The site to be bound on this Sphingomonas toxin, a member of the type II toxin-antitoxin VapC family, poses a problem of mixed chemistry. Its helices present aromatic and aliphatic side chains close to acidic residues and arginines, so a nanobody must cover nonpolar surface without stranding nearby charges. None of the binders described here has been made or assayed, and all structures and binding effects are computed.

Target sequence: MIIDTSALVAMFADEPERPRFLLSLSRAQGRLVSAGCWMEFGTVLVRRFGIRTPATVQASFAAALDIQTSPVEERQAAAAALGYATYGRGSGHRACLNFGDCFAYALSKVTGEPLLFKGNDFNHTDLLLAPESAFPR

Starting nanobody: QVQLVESGGGLVQAGGSLRLSCAASGSISSIKNMGWYRQAPGKQRDFLAVIFRQLPNIYADSVKGRFTISRDNAKNTAYLQMNSLKVEDTAVYYCAAFSRTLGEFLYWGQGTQVTVSS

Predicted complex (target, then binder):
Amino acid sequence: MIIDTSALVAMFADEPERPRFLLSLSRAQGRLVSAGCWMEFGTVLVRRFGIRTPATVQASFAAALDIQTSPVEERQAAAAALGYATYGRGSGHRACLNFGDCFAYALSKVTGEPLLFKGNDFNHTDLLLAPESAFPR
Amino acid sequence: QVQLVESGGGLVQAGGSLRLSCAASGSISSIKNMGWYRQAPGKQRDFLAVIFRQLPNIYADSVKGRFTISRDNAKNTAYLQMNSLKVEDTAVYYCAAFSRTLGEFLYWGQGTQVTVSS
């Protein structure tokens, strides 16, 4: 199970999706976050939650959810660039991925593991999607 | 509107204990995530603890083992039990509500002074 920043924020902030996302993680054999997404989550903790030492809070949160981080390596960089060319902002594609989305996209793509996220950005990509990630109709 | 009211601050000797309360009221009768922050003289406001409904509580390293966050859902109130207090715990203590449902990530109380004397 690959976890996007949007799902991390939803679980931390106790958004309506938290119970479903926790259920998805409880069924997963592994819980992996791109180092890029982990950095983005840390910036949200500083900017939106006033947490001046986010690394301590992130370590506690990772322990509580049994989350591992994955470094961003050349395979992921290549997959991210191709994913952005196909689904990125300015591509004309309805997915409209931003820079931060590309970390989650790349890790899910290279591992073949489903992506857990909130919102619509990944619904129209070629990724496997966690069933608990909603698509609105 | 959400209102947060802190109480229980005061003067305490080093090694002593104090219990802070934070009552939430207003347009949301149930605040899901509540936390405590403090601001020491000349420093930025900093995180102490947060209580979740479905996750373990998270503490800053500086207060782990000494401070305990708890909640009474019937009263919509969070508590901070502070034990083994040190002079460096002297600060204004703020309650916060973490709710994206209100279009805000954080709501703040007015703060309560805690002074630890040696």
């Amino acid at each position: 199970m690959i976890i996007d920043t949007s799902a991390l924020v939803a679980m931390f902030a106790d958004e309506p999706e938290r119970p479903r996302f926790l259920l998805s993680l409880s069924r997963a054999q592994g819980r992996l976050v791109s180092a890029g997404c982990w950095m983005e989550f840390g910036t949200v903790l500083v900017r939106r939650f006033g947490i001046r030492t986010p690394a301590t809070v992130q370590a506690s949160f990772a322990a509580a959810l049994d989350i591992q981080t994955s470094p961003v390596e050349e395979r992921q960089a290549a997959a991210a660039a191709l994913g952005y060319a196909t689904y990125g902002r300015g591509s004309g594609h309805r997915a409209c991925l931003n820079f931060g989305d590309c970390f989650a996209y790349a890790l899910s793509k290279v591992t073949g593991e489903p992506l857990l996220f909130k919102g619509n950005d990944f619904n129209h990509t070629d990724l496997l999607l966690a069933p608990e990630s909603a698509f609105p109709r | 509107q959400v209102q947060l009211v802190e109480s229980g601050g005061g003067l305490v000797q080093a090694g002593g204990s104090l219990r802070l309360s934070c009552a939430a009221s207003g347009s949301i009768s149930s605040i899901k995530n509540m936390g405590w922050y403090r601001q020491a003289p000349g420093k930025q406001r900093d995180f102490l603890a947060v209580i979740f409904r479905q996750l373990p509580n998270i503490y800053a390293d500086s207060v782990k083992g000494r401070f305990t966050i708890s909640r009474d859902n019937a009263k919509n109130t969070a508590y901070l039990q502070m034990n083994s207090l040190k002079v460096e715990d002297t600060a204004v203590y703020y309650c916060a509500a973490f709710s994206r449902t209100l279009g805000e990530f954080l709501y703040w109380g007015q703060g309560t002074q805690v002074t630890v004397s040696s």

Numbering is sequential along each chain rather than by antibody convention. Replacements are always in the binder, and the residues they contact belong to the toxin. Each variant is compared with the working design, the best so far, which is initially the starting nanobody.

The first variant combines Asn33→Arg and Arg53→Glu. In CDR1, Asn33 hydrogen-bonds to the toxin's Phe12 backbone and Arg18 and rests against Asp14; Arg53, in CDR2, only grazes Asp14 and Arg18. The pair is predicted to be strongly deleterious, and no reliable complex emerges. Arg33 might repel the toxin's Arg18, but the two effects cannot be separated.

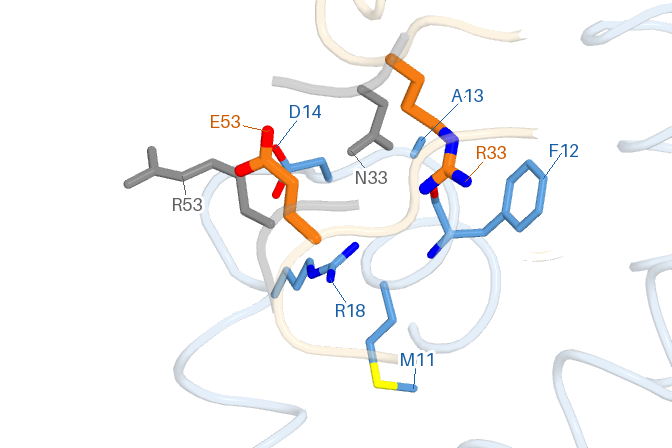
Asn33→Arg and Arg53→Glu near toxin Phe12, Asp14 and Arg18, with old side chains gray, new ones orange and toxin residues blue. Throughout, dashed lines are the polar contacts of just the one model drawn; the text counts only contacts that most of the models share.

Gln54→Phe, Leu55→Gln, Ile58→Leu and Phe105→Asp come next. The three CDR2 residues touch, respectively, Leu22, Leu65 and a patch of Val57, Ser60 and Phe61, while Phe105 in CDR3 lies against Arg48 and Phe49. This variant scores far below the working design, and its placement is uncertain. Making two hydrophobic contact residues polar is a plausible cause.

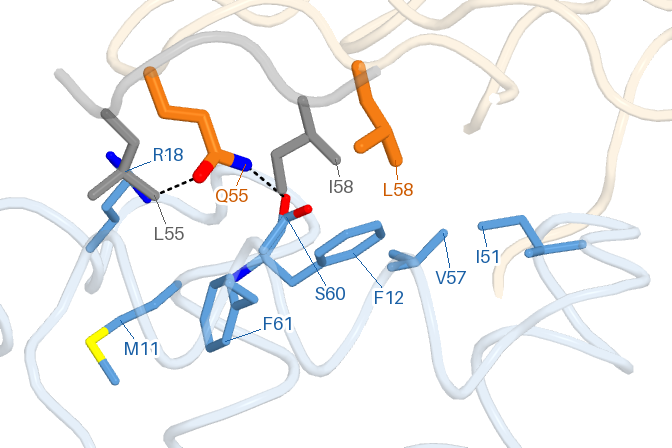
Leu55→Gln and Ile58→Leu near toxin Val57, Ser60 and Phe61.

Lys32→Tyr alone alters a CDR1 residue that leans on Asp14. It is predicted to impair binding severely. No dependable pose is available, but an uncharged ring may suit this acidic neighbour less well than a flexible cation.

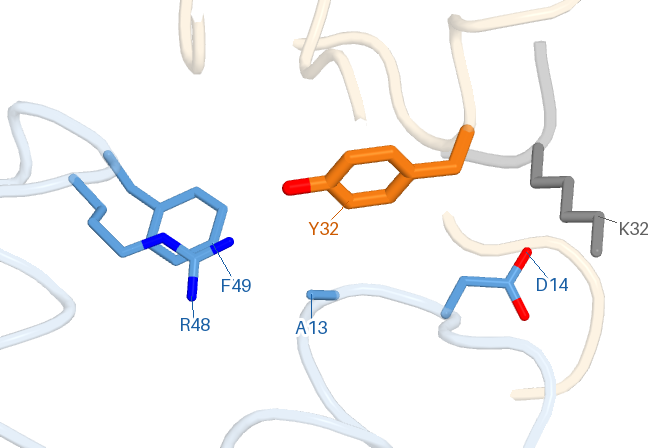
Lys32→Tyr beside toxin Ala13 and Asp14.

Phe105→Ser removes the ring that meets Arg48 and Phe49. The variant is expected to be a much weaker binder and cannot be docked with confidence. The starting interface may depend on this packing, though that need not hold in other sequence backgrounds.

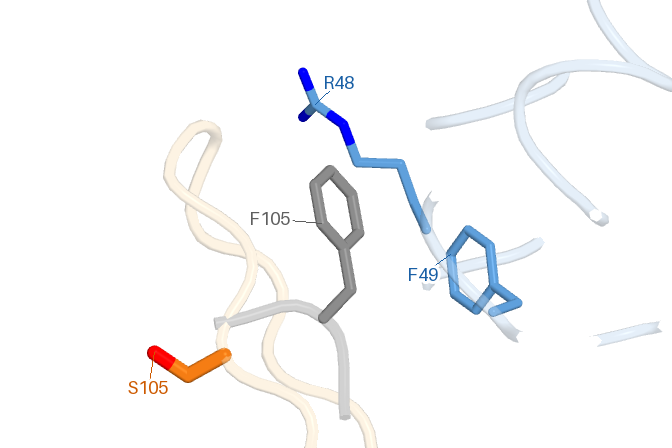
Phe105→Ser near toxin Arg48 and Phe49, with the variant laid onto the earlier design's pose.

Tyr59→Leu changes a CDR2 residue that merely brushes Thr56. It is predicted to be deleterious. Leu59 has no persistent partner, and the binder loses both the Asn33 hydrogen bond to Arg18 and the Gln54 contact with Leu22. The tyrosine may therefore help indirectly, by positioning the loops.

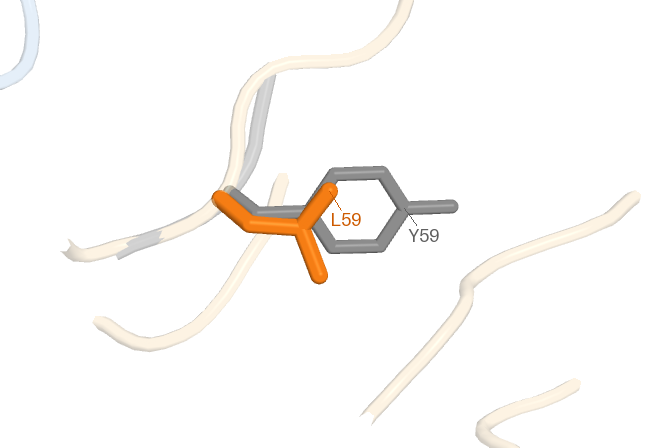
Tyr59→Leu, with no toxin residue close enough to be drawn.

Another variant carries Phe52→Tyr, Ile58→Phe, Tyr59→Gly and Phe105→Trp. Phe52 in CDR2 sits against Phe12, and the others meet the Val57 patch, the fringe of Thr56, and Arg48 with Phe49. Together they score far below the working design, yielding no trustworthy pose. Crowding by three larger side chains, or a loop loosened by glycine, could be responsible.

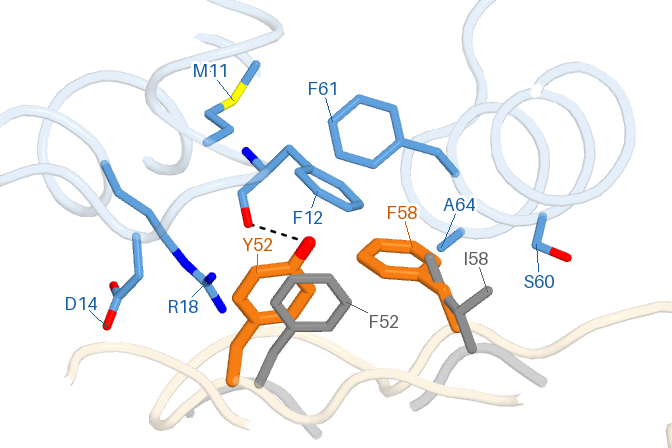
Ile58→Phe and Phe52→Tyr near toxin Phe12, Ser60 and Phe61.

Lys32→Asn, Gln54→Tyr, Leu55→Trp and Phe105→Trp alter the contacts with Asp14, Leu22, Leu65 and the Arg48–Phe49 pair, respectively. A much weaker binder is expected. With the geometry unresolved, added bulk and the lost charge at position 32 both remain possible explanations.

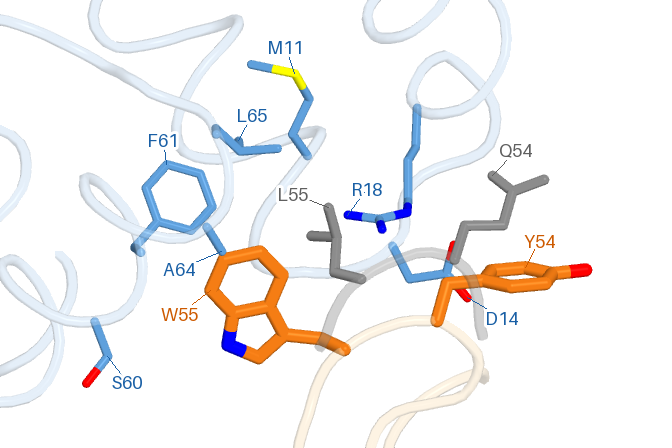
Leu55→Trp and Gln54→Tyr near toxin Arg18, Ala64 and Leu65.

Asn33→Ser and Gln54→Arg are then joined with Arg100→Leu and Leu106→Gly in CDR3. Asn33 and Gln54 still hold their original contacts around Phe12 and at Leu22. Arg100 forms a salt bridge with Glu15, although it also approaches the toxin's like-charged Lys118, and Leu106 touches Phe49. The set is predicted to impair binding greatly. No credible complex results, perhaps because polar and nonpolar contacts are removed together.

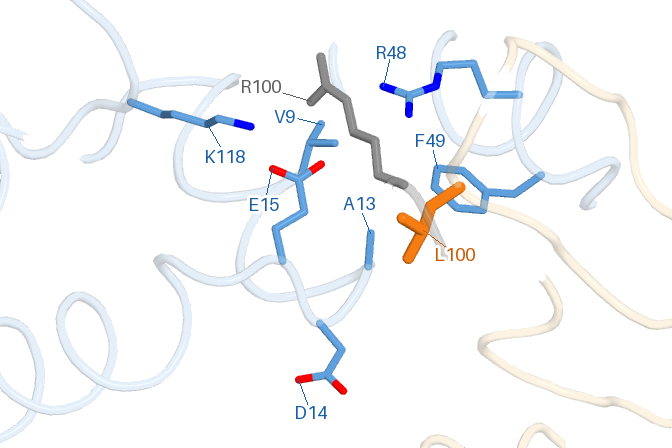
Arg100→Leu near toxin Glu15 and Lys118.

Asn33→Leu and Phe52→Leu replace two residues that both touch Phe12, the former also hydrogen-bonding to Arg18. This variant is predicted to improve binding and becomes the working design. Leu33 nestles against Phe12, Ala13 and Phe49, while Leu52 reaches Phe12 and Phe61. Elsewhere, the binder's Gln44 meets toxin Arg52, and its Arg53 gains a backbone hydrogen bond with Arg18. Packing is lost between binder Lys32 and Asp14, Gln54 and Leu22, and Phe98 and Phe12. Branched aliphatic groups probably fit well among the toxin's rings, although neither leucine can be credited alone.

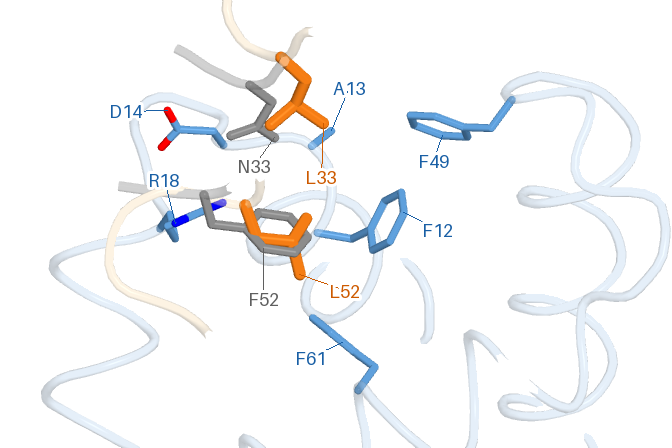
Asn33→Leu and Phe52→Leu near toxin Phe12, Ala13, Phe49 and Phe61.

Lys32→Arg acts on a residue that now only skims Ala13 and Asp14. It is predicted to be beneficial and is carried forward. Arg32 hydrogen-bonds to the Asp14 backbone, while the binder's Arg100 stops packing against Glu15. The guanidinium group likely helps by keeping the positive charge while adding reach and hydrogen-bond donors.

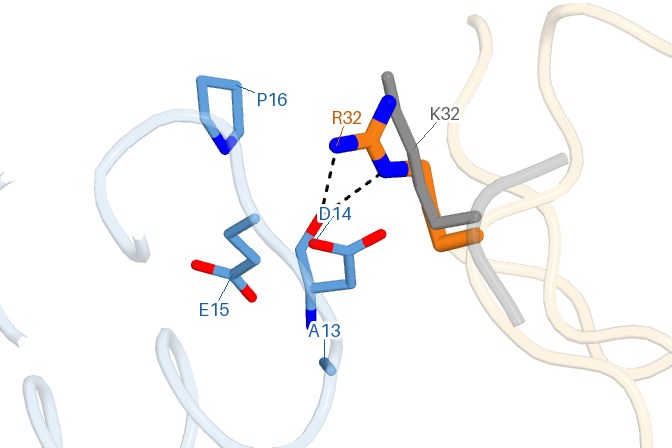
Lys32→Arg beside toxin Ala13, Asp14 and Glu15.

Leu33→Phe, Ile58→Phe, Tyr59→Phe and Phe98→Tyr follow. Leu33 covers Phe12, Ala13 and Phe49, Ile58 covers the Val57 patch, Tyr59 grazes Thr56, and Phe98 in CDR3 touches Phe49. The variant scores far below the working design. Phe33 loses Ala13, Phe58 trades Val57 for Phe12, Phe59 remains marginal, and Tyr98 adds Ala13 and Arg48. Binder Asp46 and Arg100 regain packing, but the Arg32 hydrogen bond disappears. The larger rings may disturb a close fit, though the contacts do not readily explain so large a drop.

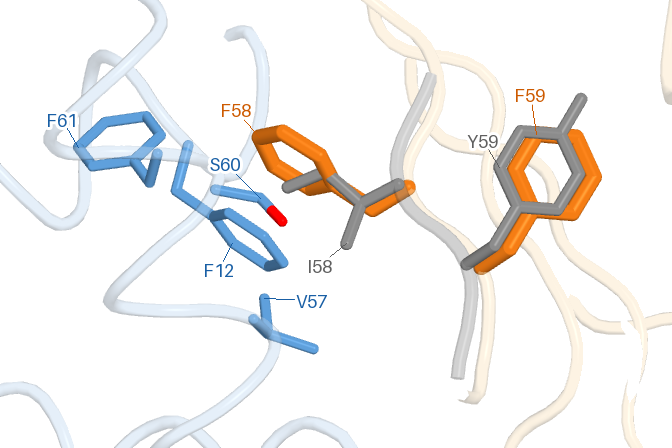
Ile58→Phe and Tyr59→Phe near toxin Phe12, Val57, Ser60 and Phe61.

Arg32→Trp and Leu52→Gln exchange the donor to the Asp14 backbone and the side chain lying on Phe12 and Phe61. They are predicted to be highly deleterious, and the model finds no settled pose. Either an aromatic ring beside the acidic loop or an amide against the phenylalanines could be the mismatch.

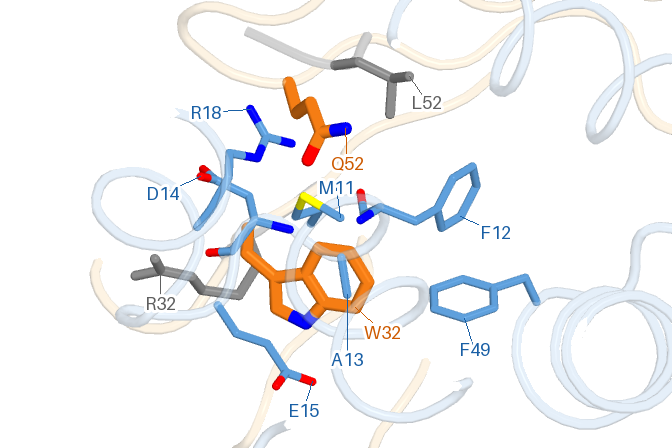
Arg32→Trp and Leu52→Gln near toxin Phe12 and Asp14, with the variant laid onto the earlier design's pose.

Phe105→Gly removes a ring that has no stable contact in the current working design. It is predicted to be neutral and is not retained. Gly105 just brushes Arg48, and binder Arg32 gains a salt bridge with Asp14. The contrast with the earlier serine suggests that the ring matters less once positions 32, 33 and 52 have changed.

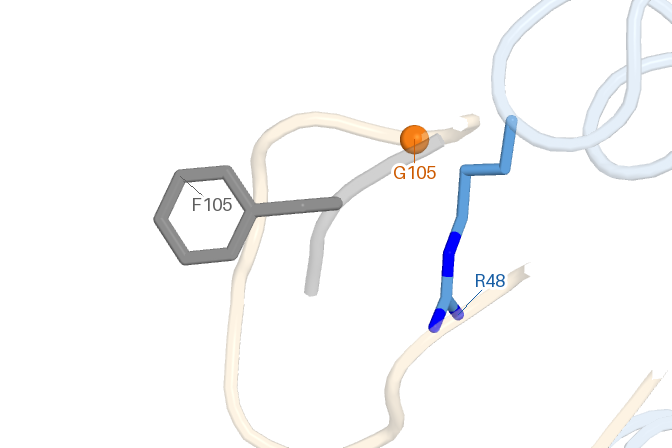
Phe105→Gly near toxin Arg48, with the old binder laid onto the new pose.

Gln54→Glu puts a charge on a residue that now lacks a lasting partner. The variant scores about level with the working design, which stays unchanged. Glu54 forms a salt bridge with Arg18, but the cost of desolvating the two charges may cancel the gain.

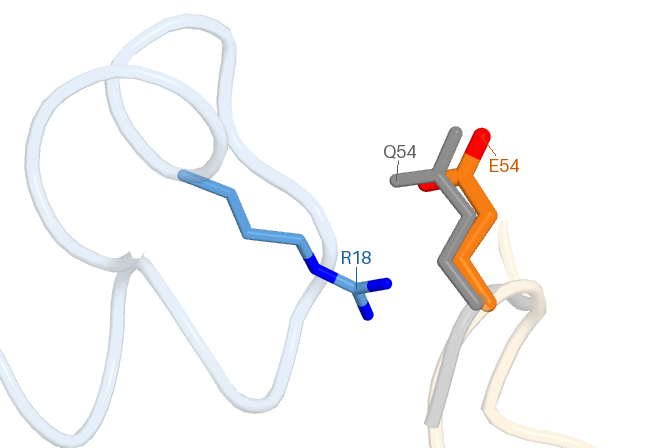
Gln54→Glu beside toxin Arg18.

Leu102→Arg concerns a CDR3 residue with no regular toxin contact. It is predicted to be neutral and is set aside. Arg102 likewise finds no partner, which probably explains the result, even though binder Arg32 pairs with Asp14 and Arg100 no longer sits near toxin Lys118.

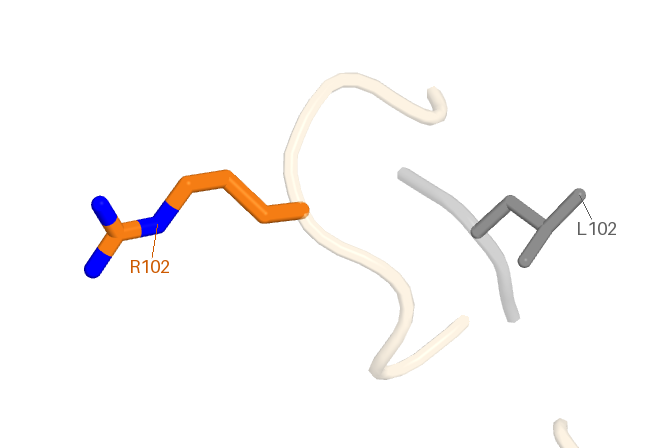
Leu102→Arg, with the old binder laid onto the new pose and no toxin residue close enough to be drawn.

Ile28→Thr in CDR1, Gln54→Glu in CDR2, and Thr101→Asp and Gly103→Lys in CDR3 all replace residues without consistent toxin contacts. The variant is expected to be a stronger binder, and all four are kept. Only Glu54 engages the toxin, bridging to Arg18 while lying near the like-charged Asp14. Binder Arg32 exchanges its backbone hydrogen bond for a salt bridge with Asp14, and Arg100 is no longer close to toxin Lys118. Because Glu54 alone and these shifts in charge pairing also appear in neutral variants, the contacts leave the gain unexplained.

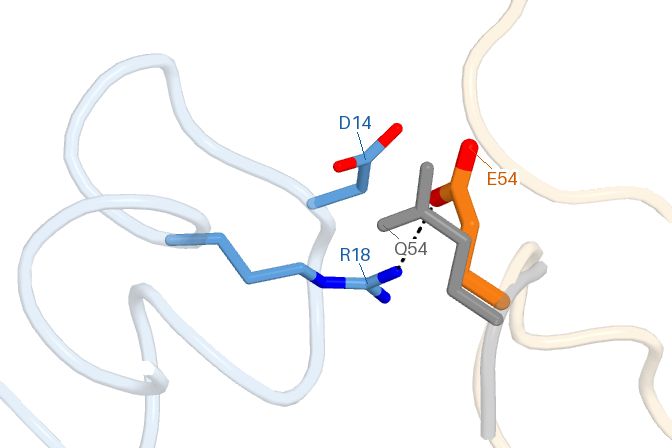
Gln54→Glu near toxin Asp14 and Arg18.

This is the best design overall, carrying Thr28, Arg32, Leu33, Leu52, Glu54, Asp101 and Lys103. It scores far above the starting nanobody, and its interface is predicted with confidence.

Final sequence: QVQLVESGGGLVQAGGSLRLSCAASGSTSSIRLMGWYRQAPGKQRDFLAVILRELPNIYADSVKGRFTISRDNAKNTAYLQMNSLKVEDTAVYYCAAFSRDLKEFLYWGQGTQVTVSS

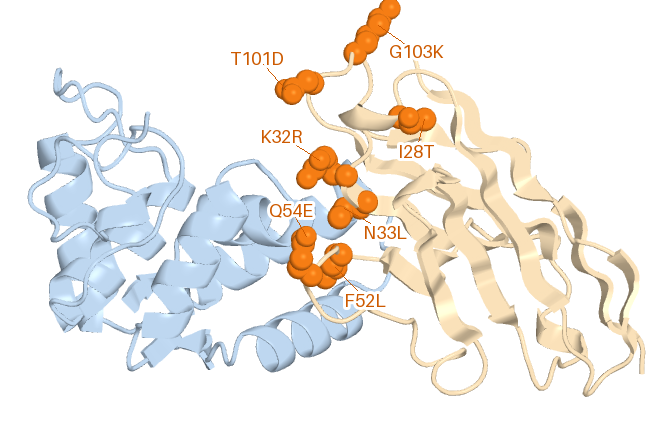
The whole final complex, with the toxin pale blue, the binder pale orange and side chains that differ from the start as orange spheres.

For this target, the predictions favor an aliphatic core: binder Leu33, Leu52 and Ile58 covering the toxin's Phe12, Ala13, Val57 and Phe61, flanked by Leu55 on Arg18 and Leu22 and Pro56 on Ala64. Binder Phe98 and Phe105 lie on toxin Phe49, although Phe105 appears dispensable in one later background. The framework also contributes, with Tyr37 hydrogen-bonding to the Phe49 backbone, Gln44 to Arg52, and Phe47 resting on Ile51 and Val57. At the polar edge, the predictions favor arginine at position 32, facing toxin Asp14, and tolerate glutamate at 54, facing Arg18. They argue against an aromatic at 32 and leucine in place of Tyr59. Less certainly, since the evidence comes from combined replacements, they also disfavor bulkier rings or polar groups in the nonpolar core.